Scientist: The surface this binder covers spans several strands and the neighbouring helices and loops of a GIY-YIG domain-containing protein from Oceanospirillum.

The target sequence is MADWFLYVIETDGERLYTGITTDVTRRVAEHESGKGARFMRGRKTYRLRHQQKLGSRSLALKAEYAFKQLPRHRKLYWIGQGHIPFDTDSGKIAQGA

The starting binder, 74 residues long, is EIEELFEKYNLSEEDKLLFFDRIKYVYKNKELKEKVKKIAEEMGMSIEELLAEYIQVPSVDELVDDYEEWKEKQ

Here is the predicted structure of the unmutated complex.
């Protein structure tokens, strides 16, 4: 079974988007190809701000949901640390610091 | 029916998993669902068709943000 990763990308205008995938390089390339509707086409550059191996899809999904709920300043804090302390059972992020 | 969407939009196996995740995400949040429904209706699609066609966007949240930005420029 393939390992799942959480990744965070930044668009022009400093918006952060979180996703999960089995291959971060391929998935980011797909985003930049602009496949799909005209209004969605890669008018934007995407900068990879973080990627983190989580393993199971179940854990990755929980982690994605938990990270998406964070306010922007907390998202920036954790990606600046280089590692997000997801609980391996619940996917929740440690509330410390 | 859903299988027809997978064939129509040539979804990979990972994309099919992400599609179901996005369906759950959208239907779980009433405000998000209404926004996505409005976009789908204006495009002449169901929510399911919309999410299948745009599986390559980073997230549903970006789909909504980008649509709203595009709409402002019209």
């Amino acid at each position: 079974m393939a390992d799942w990763f959480l990744y965070v990308i930044e668009t022009d205008g400093e918006r952060l988007y979180t996703g999960i995938t089995t291959d971060v390089t391929r998935r980011v390339a797909e985003h930049e190809s602009g496949k799909g509707a005209r209004f969605m086409r890669g008018r934007k550059t995407y900068r990879l701000r973080h990627q983190q191996k989580l393993g199971s899809r179940s854990l990755a999904l929980k982690a994605e949901y938990a990270f998406k709920q964070l306010p922007r300043h907390r998202k920036l804090y954790w990606i600046g640390q280089g590692h997000i302390p997801f609980d391996t059972d619940s996917g929740k992020i440690a509330q410390g610091a | 029916e859903i299988e027809e969407l997978f064939e129509k939009y040539n979804l990979s196996e990972e994309d099919k998993l992400l599609f179901f995740d996005r369906i759950k995400y959208v239907y779980k949040n009433k405000e998000l669902k209404e926004k996505v429904k409005k976009i789908a209706e204006e495009m002449g699609m169901s929510i399911e068709e919309l999410l299948a066609e745009y599986i390559q966007v980073p997230s549903v949240d970006e789909l909504v943000d980008d649509y709203e930005e595009w709409k402002e420029k019209q």

How do they meet?

Colleague: The binder's second helix lies against target W4, T21 and R57, a loop passes target H31, and its last helix covers target Y17, F39 and Y46. All structures and outcomes here are model predictions, plausible but unverified by experiment.

Scientist: The first mutant is Y25->L/Y54->W/I55->S/D65->E. Y25 grazes target K68, Y54 rests on target A37, I55's backbone hydrogen-bonds to target R27, and D65 bonds to target Y17. What happens?

Colleague: It scores below the starting design. L25 and W54 keep similar contacts, but S55 loses the backbone bond, and E65 trades target Y17 for a salt bridge with target R15. Either lost bond might matter.

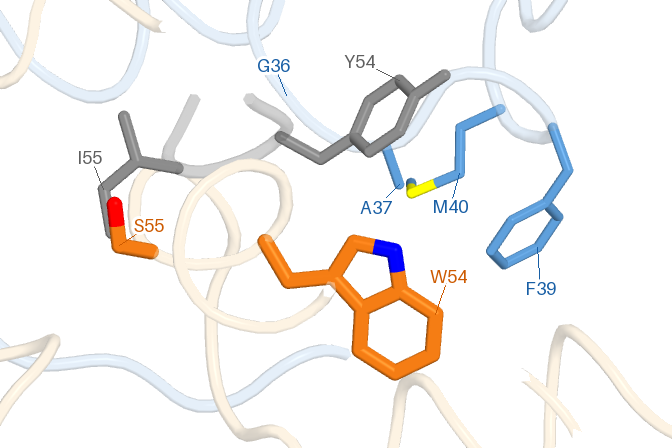
Y54->W/I55->S near target A37 and F39, with old side chains gray, new ones orange and target residues blue. Only one of the repeated predictions is pictured each time, with dashes for its possible hydrogen bonds; the text goes by what most predictions agree on, which may be fewer bonds.

Scientist: Consider L18->G/D21->N in the second helix. L18 touches target W4, while D21 pairs with target R57 and lies against target L61.

Colleague: Predicted affinity falls sharply, and the binder finds no reliable placement. Glycine removes a hydrophobic side chain and tends to weaken helices, while asparagine removes the charge facing arginine. Both could contribute.

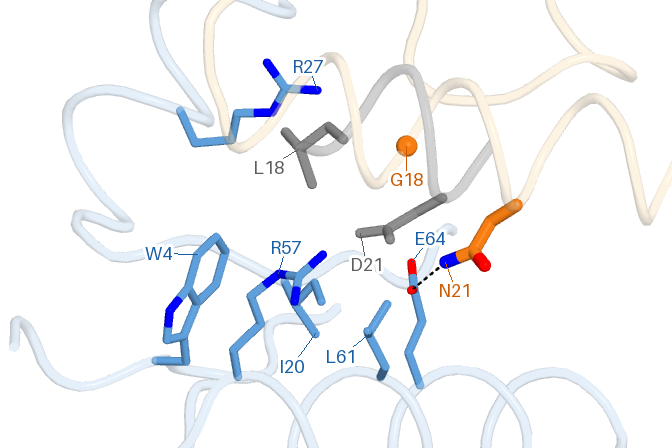
L18->G/D21->N near target W4, R57 and L61.

Scientist: What about D61->E? This aspartate in the last helix only brushes target Y17 and K68.

Colleague: The predicted effect is positive, making this the new parent. E61 contacts both and forms a salt bridge with the lysine. The extra methylene probably brings the same charge within reach.

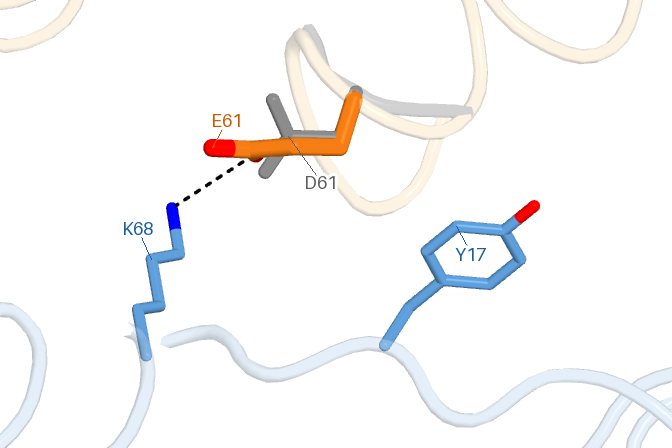
D61->E beside target Y17 and K68.

Scientist: Next is R22->Q/Y25->R/S59->T/E62->K. R22 sits near like-charged target R27, Y25 now rests on target Y65, and S59 makes only glancing contacts. E62 touches target Y17, pairs with target K44 and hydrogen-bonds to target Y46.

Colleague: It underperforms the parent in silico. Q22 escapes one repulsion, but R25 introduces another with target K68. K62 still packs, though without the salt bridge or hydrogen bond. Added positive charge probably suits this basic surface poorly.

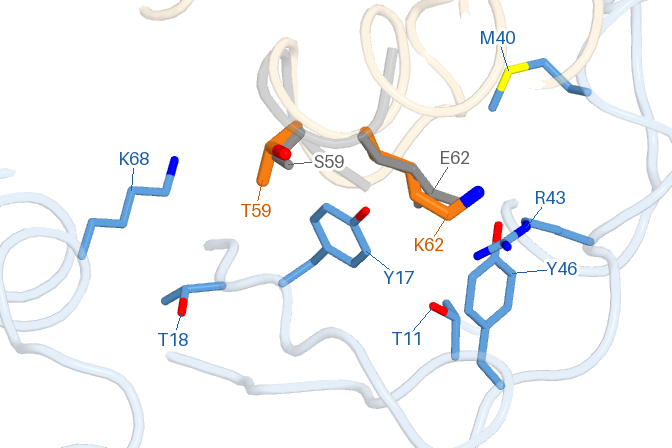
E62->K/S59->T near target Y17, Y46 and K68.

Scientist: And E61->K/D65->E? E61 pairs with target K68, while D65 touches target R15 and bonds to target Y17.

Colleague: This is predicted to diminish binding greatly. K61 has no stable partner, and E65 again pairs with target R15. The binder shifts, separating its D21 from target R57. Reversing the charge beside a lysine is a likely culprit, though it isn't tested alone.

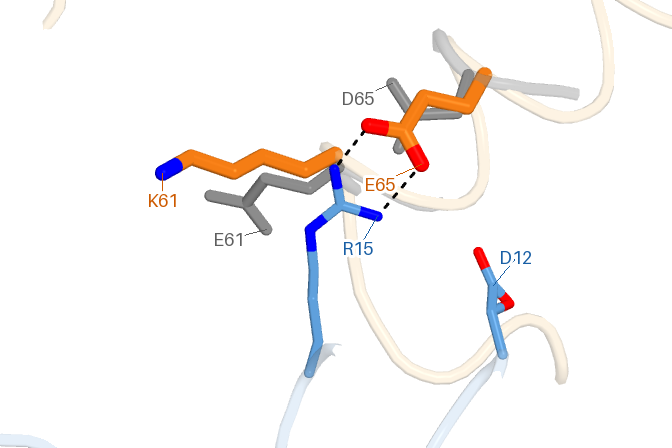
E61->K/D65->E near target D12 and R15, with the parent overlaid on the new pose.

Scientist: Take E14->K/L18->R. E14 touches target W4, hydrogen-bonds to target T21 and T22, and pairs with target R26. L18 lightly contacts target W4, I20 and R27.

Colleague: The mutant scores far below the parent, with no dependable pose. Lysine cannot accept glutamate's hydrogen bonds, and both new positive charges would sit near target arginines, plausibly repelling them.

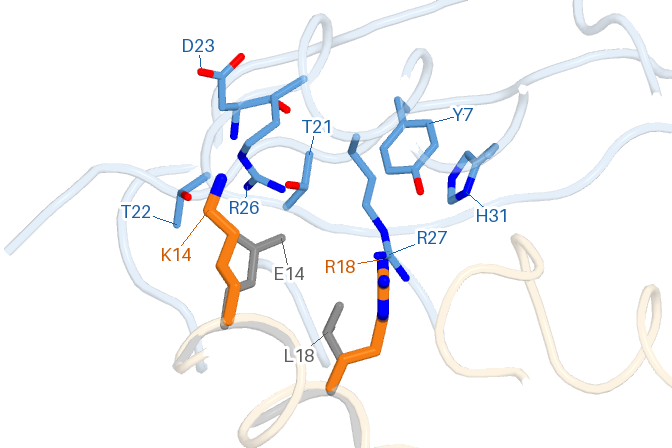
E14->K/L18->R overlaid on the parent's pose near target T21, T22, R26 and R27.

Scientist: How about I55->N/V57->F/E61->Q/D65->E? In the loop, I55 bonds to target R27 and V57 skims target H31 and M40. E61 and D65 hold target K68 and Y17, respectively.

Colleague: Predicted affinity falls. F57 reaches target E64, Y65 and K68, but N55 loses the backbone bond, Q61 lacks the salt bridge, and E65 favors target R15. The new aromatic packing apparently cannot offset those losses.

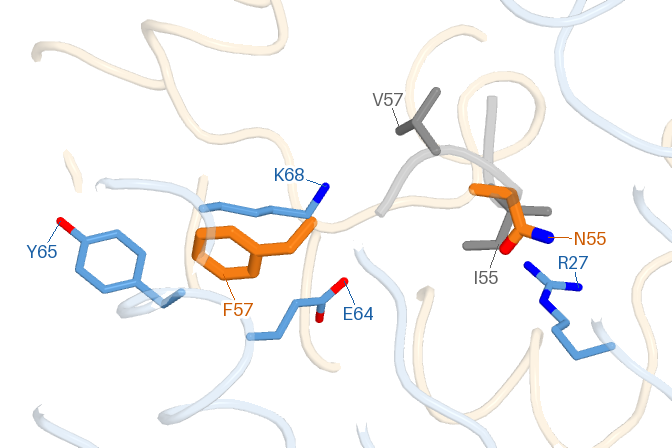
V57->F/I55->N near target R27, E64, Y65 and K68, with the parent overlaid on the new pose.

Scientist: What does M43->L do? This methionine in the third helix rests against target F39.

Colleague: The predicted effect is strongly negative. L43 still meets target F39, while binder E62 loses packing with target Y46 and binder W70 leaves target R38. The branched side chain may nudge the last helix, but the contacts hardly explain so large a drop.

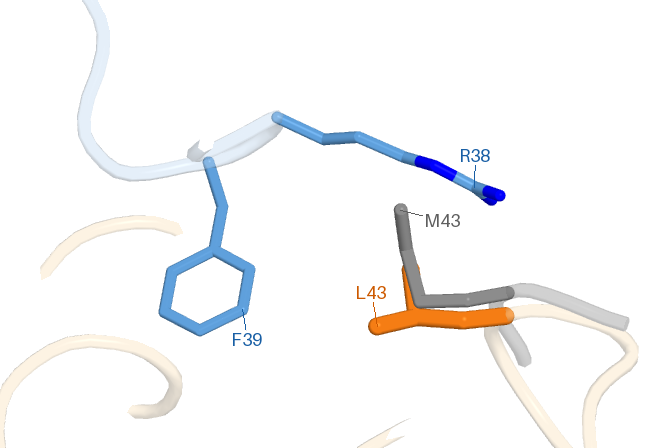
M43->L beside target R38 and F39.

Scientist: Now L18->Y/D21->E/E61->D/Y67->R. L18 borders target W4, D21 and E61 pair with target R57 and K68, and Y67 lies on target F39.

Colleague: It underperforms badly in silico, and its position on the target is uncertain. Tyrosine may crowd position 18, both acids change reach, and arginine replaces an aromatic contact. Their shares can't be separated.

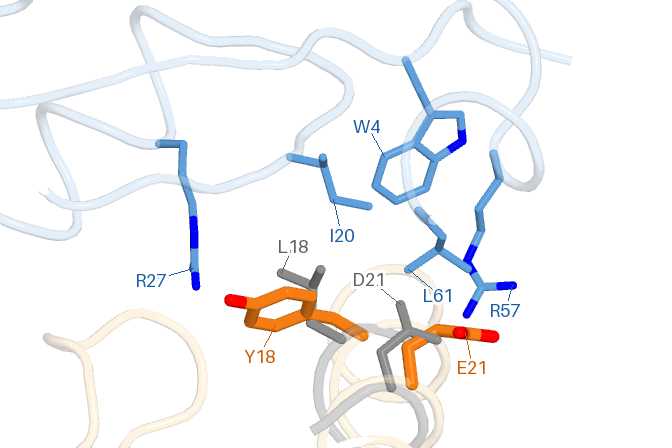
L18->Y/D21->E overlaid on the parent's pose near target W4, I20 and R57.

Scientist: In the last helix, what about L63->F/D65->L/D66->I/Y67->F? L63 and Y67 contact target F39, D65 bonds to target Y17, and D66 touches target M40 and pairs with target K44.

Colleague: Predicted affinity drops steeply. Both phenylalanines meet target F39, and I66 packs there too, but neither L65 nor I66 can make the old polar bonds. Binder D21 also loses target R57, suggesting that the added bulk disturbs the wider fit.

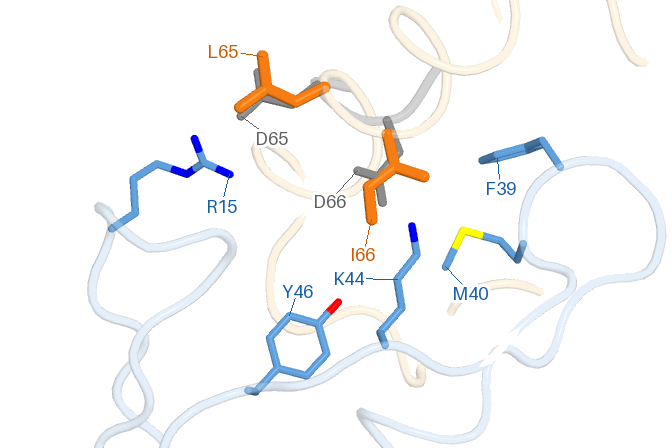
D65->L/D66->I near target R15, F39, M40 and K44, with the parent overlaid on the new pose.

Scientist: Then there is M43->L/E62->F. M43 touches target F39, and E62 lies against target Y17 and Y46, bonding to the latter and to target K44.

Colleague: This pair scores above the parent and replaces it. F62 packs against target T11, Y17, K44 and Y46, while binder E69 picks up a salt bridge to that lysine. Since M43->L alone fares poorly, the credit goes to phenylalanine, at least alongside L43. Its ring probably fits between the tyrosines better than a charged group.

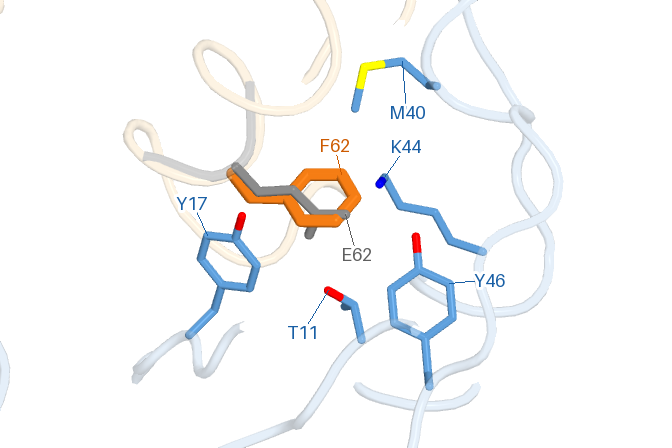
E62->F among target T11, Y17, K44 and Y46.

Scientist: Consider I55->V/Q56->W/V57->L/D66->A. The backbones of I55 and V57 bond to target R27. Q56 touches target E30, with a backbone bond to target H31. D66 contacts target F39, M40 and K44.

Colleague: These are predicted to boost binding, and all four carry forward. W56 keeps the backbone bond and spreads over target E30, H31, G34, K35, A37 and M40. L57 also reaches target M40, and A66 retains target F39. Broader packing probably outweighs the lost polar bonds, though no mutation is isolated.

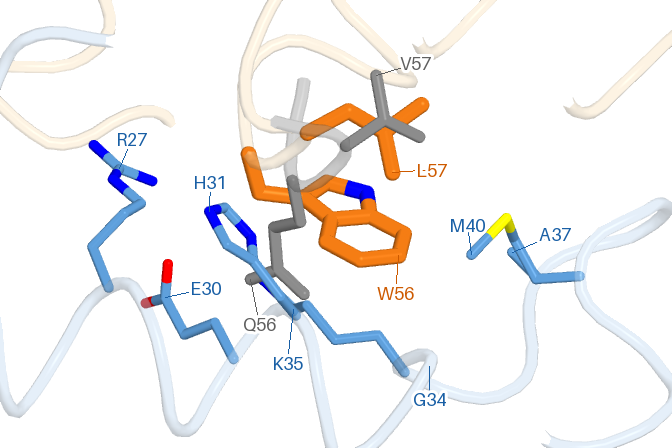
Q56->W/V57->L near target E30, H31, K35, A37 and M40.

Scientist: What of N29->D, at a loop position with no lasting target contact?

Colleague: Predicted affinity is essentially unchanged, so the parent stays. D29 finds no partner either, presumably being too distant for its charge to matter.

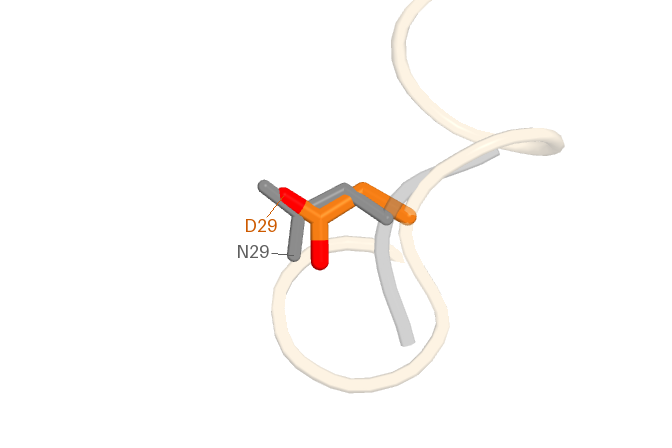
N29->D, with no target residue close enough to show.

Scientist: And E7->K/I39->V, in the first and third helices? Neither original residue steadily touches the target.

Colleague: The mutant scores about level with the parent, which is kept. Both replacements remain off the interface, probably explaining why even a charge reversal is tolerated.

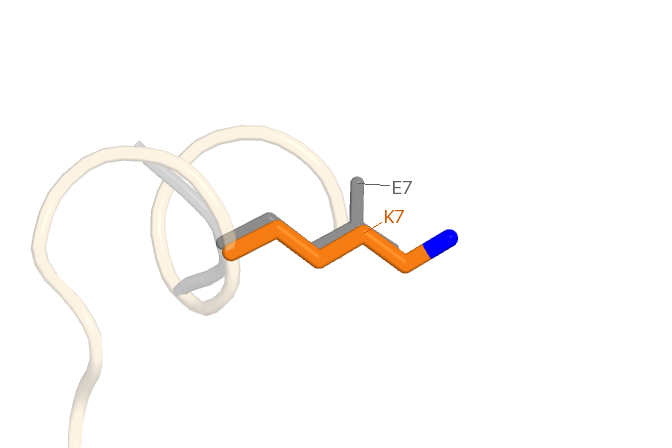
E7->K, with no target residue near enough to draw.

Scientist: Take E53->Q/P58->R/Y67->T/W70->F. E53 has no regular partner, P58 nestles against target I9 and H31, and Y67 and W70 rest on target F39.

Colleague: The predicted effect is severely negative, with no convincing complex. A long, charged arginine probably fits poorly in proline's compact site, and the smaller residues at 67 and 70 offer target F39 less cover.

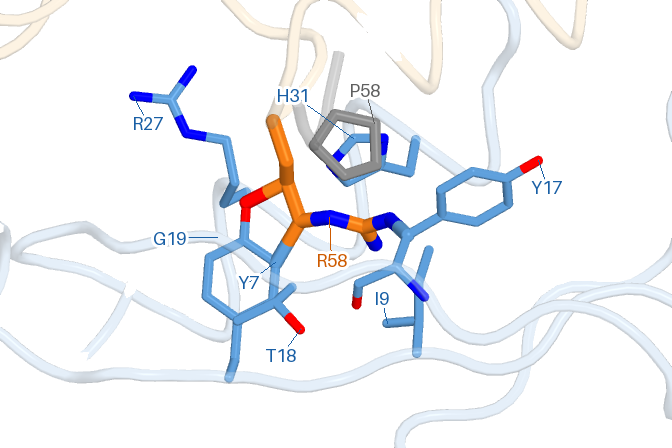
P58->R near target Y7, I9, R27 and H31.

Scientist: What about L17->Q/E53->D/D65->W/A66->L? L17 touches target R57, E53 lacks a partner, D65 bonds to target Y17, and A66 meets target F39.

Colleague: It scores far below the parent. Q17 keeps its contact, D53 pairs with target R38, and W65 packs widely but loses the hydrogen bond. L66 reaches target M40, while binder W56, L57 and F62 all lose that methionine. The larger residues may displace better packing.

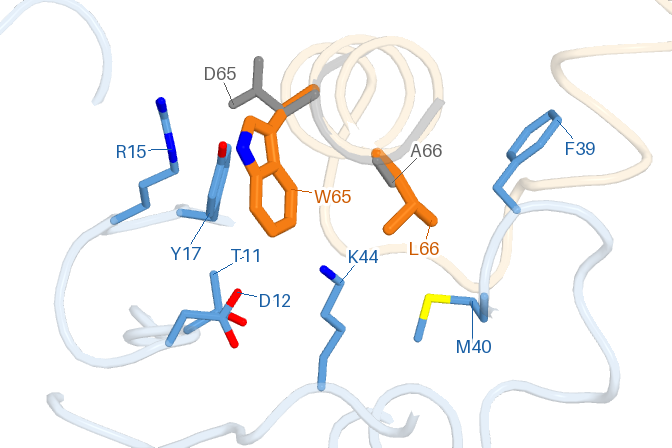
D65->W/A66->L near target R15, Y17, F39 and M40.

Scientist: Which design comes out best overall?

Colleague: The one combining D61->E, M43->L/E62->F and I55->V/Q56->W/V57->L/D66->A. It scores far above the start, with a confidently modelled interface.

Its sequence is EIEELFEKYNLSEEDKLLFFDRIKYVYKNKELKEKVKKIAEELGMSIEELLAEYVWLPSVEFLVDAYEEWKEKQ

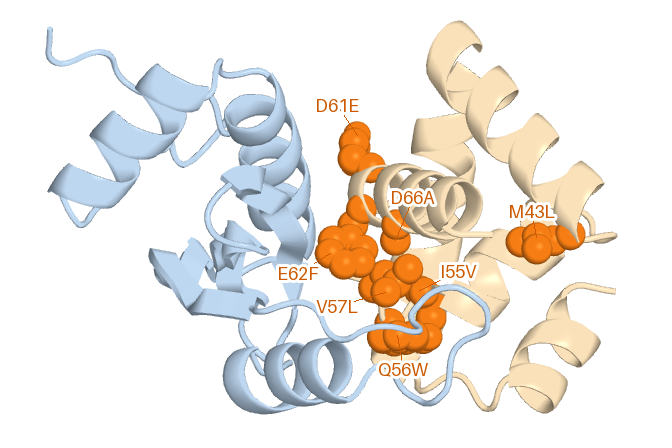
The final complex, with the target pale blue, the binder pale orange and mutated side chains as orange spheres.

Scientist: So what does this target want from a binder?

Colleague: The predictions favor hydrophobic packing bordered by well-placed acids. Binder E14 meets target T21, T22, R26 and R27, D21 pairs with target R57, and position 61 needs glutamate's reach to target K68. Aspartate at 65 bonds to target Y17, and every mutant replacing it scores lower, although always with other changes.

For packing, they favor tryptophan at 56 against target H31, phenylalanine at 62 between target Y17 and Y46, and leucine at 57 joining both on target M40. Binder L18 covers target W4, P58 fits against target I9, and L63, a small A66, Y67 and W70 surround target F39.

They argue against positive charges facing the target's arginines and lysines, against bulky residues at 65 and 66, and against M43->L without F62. Most of these lessons come from combined mutations, so the overall pattern is firmer than any single position.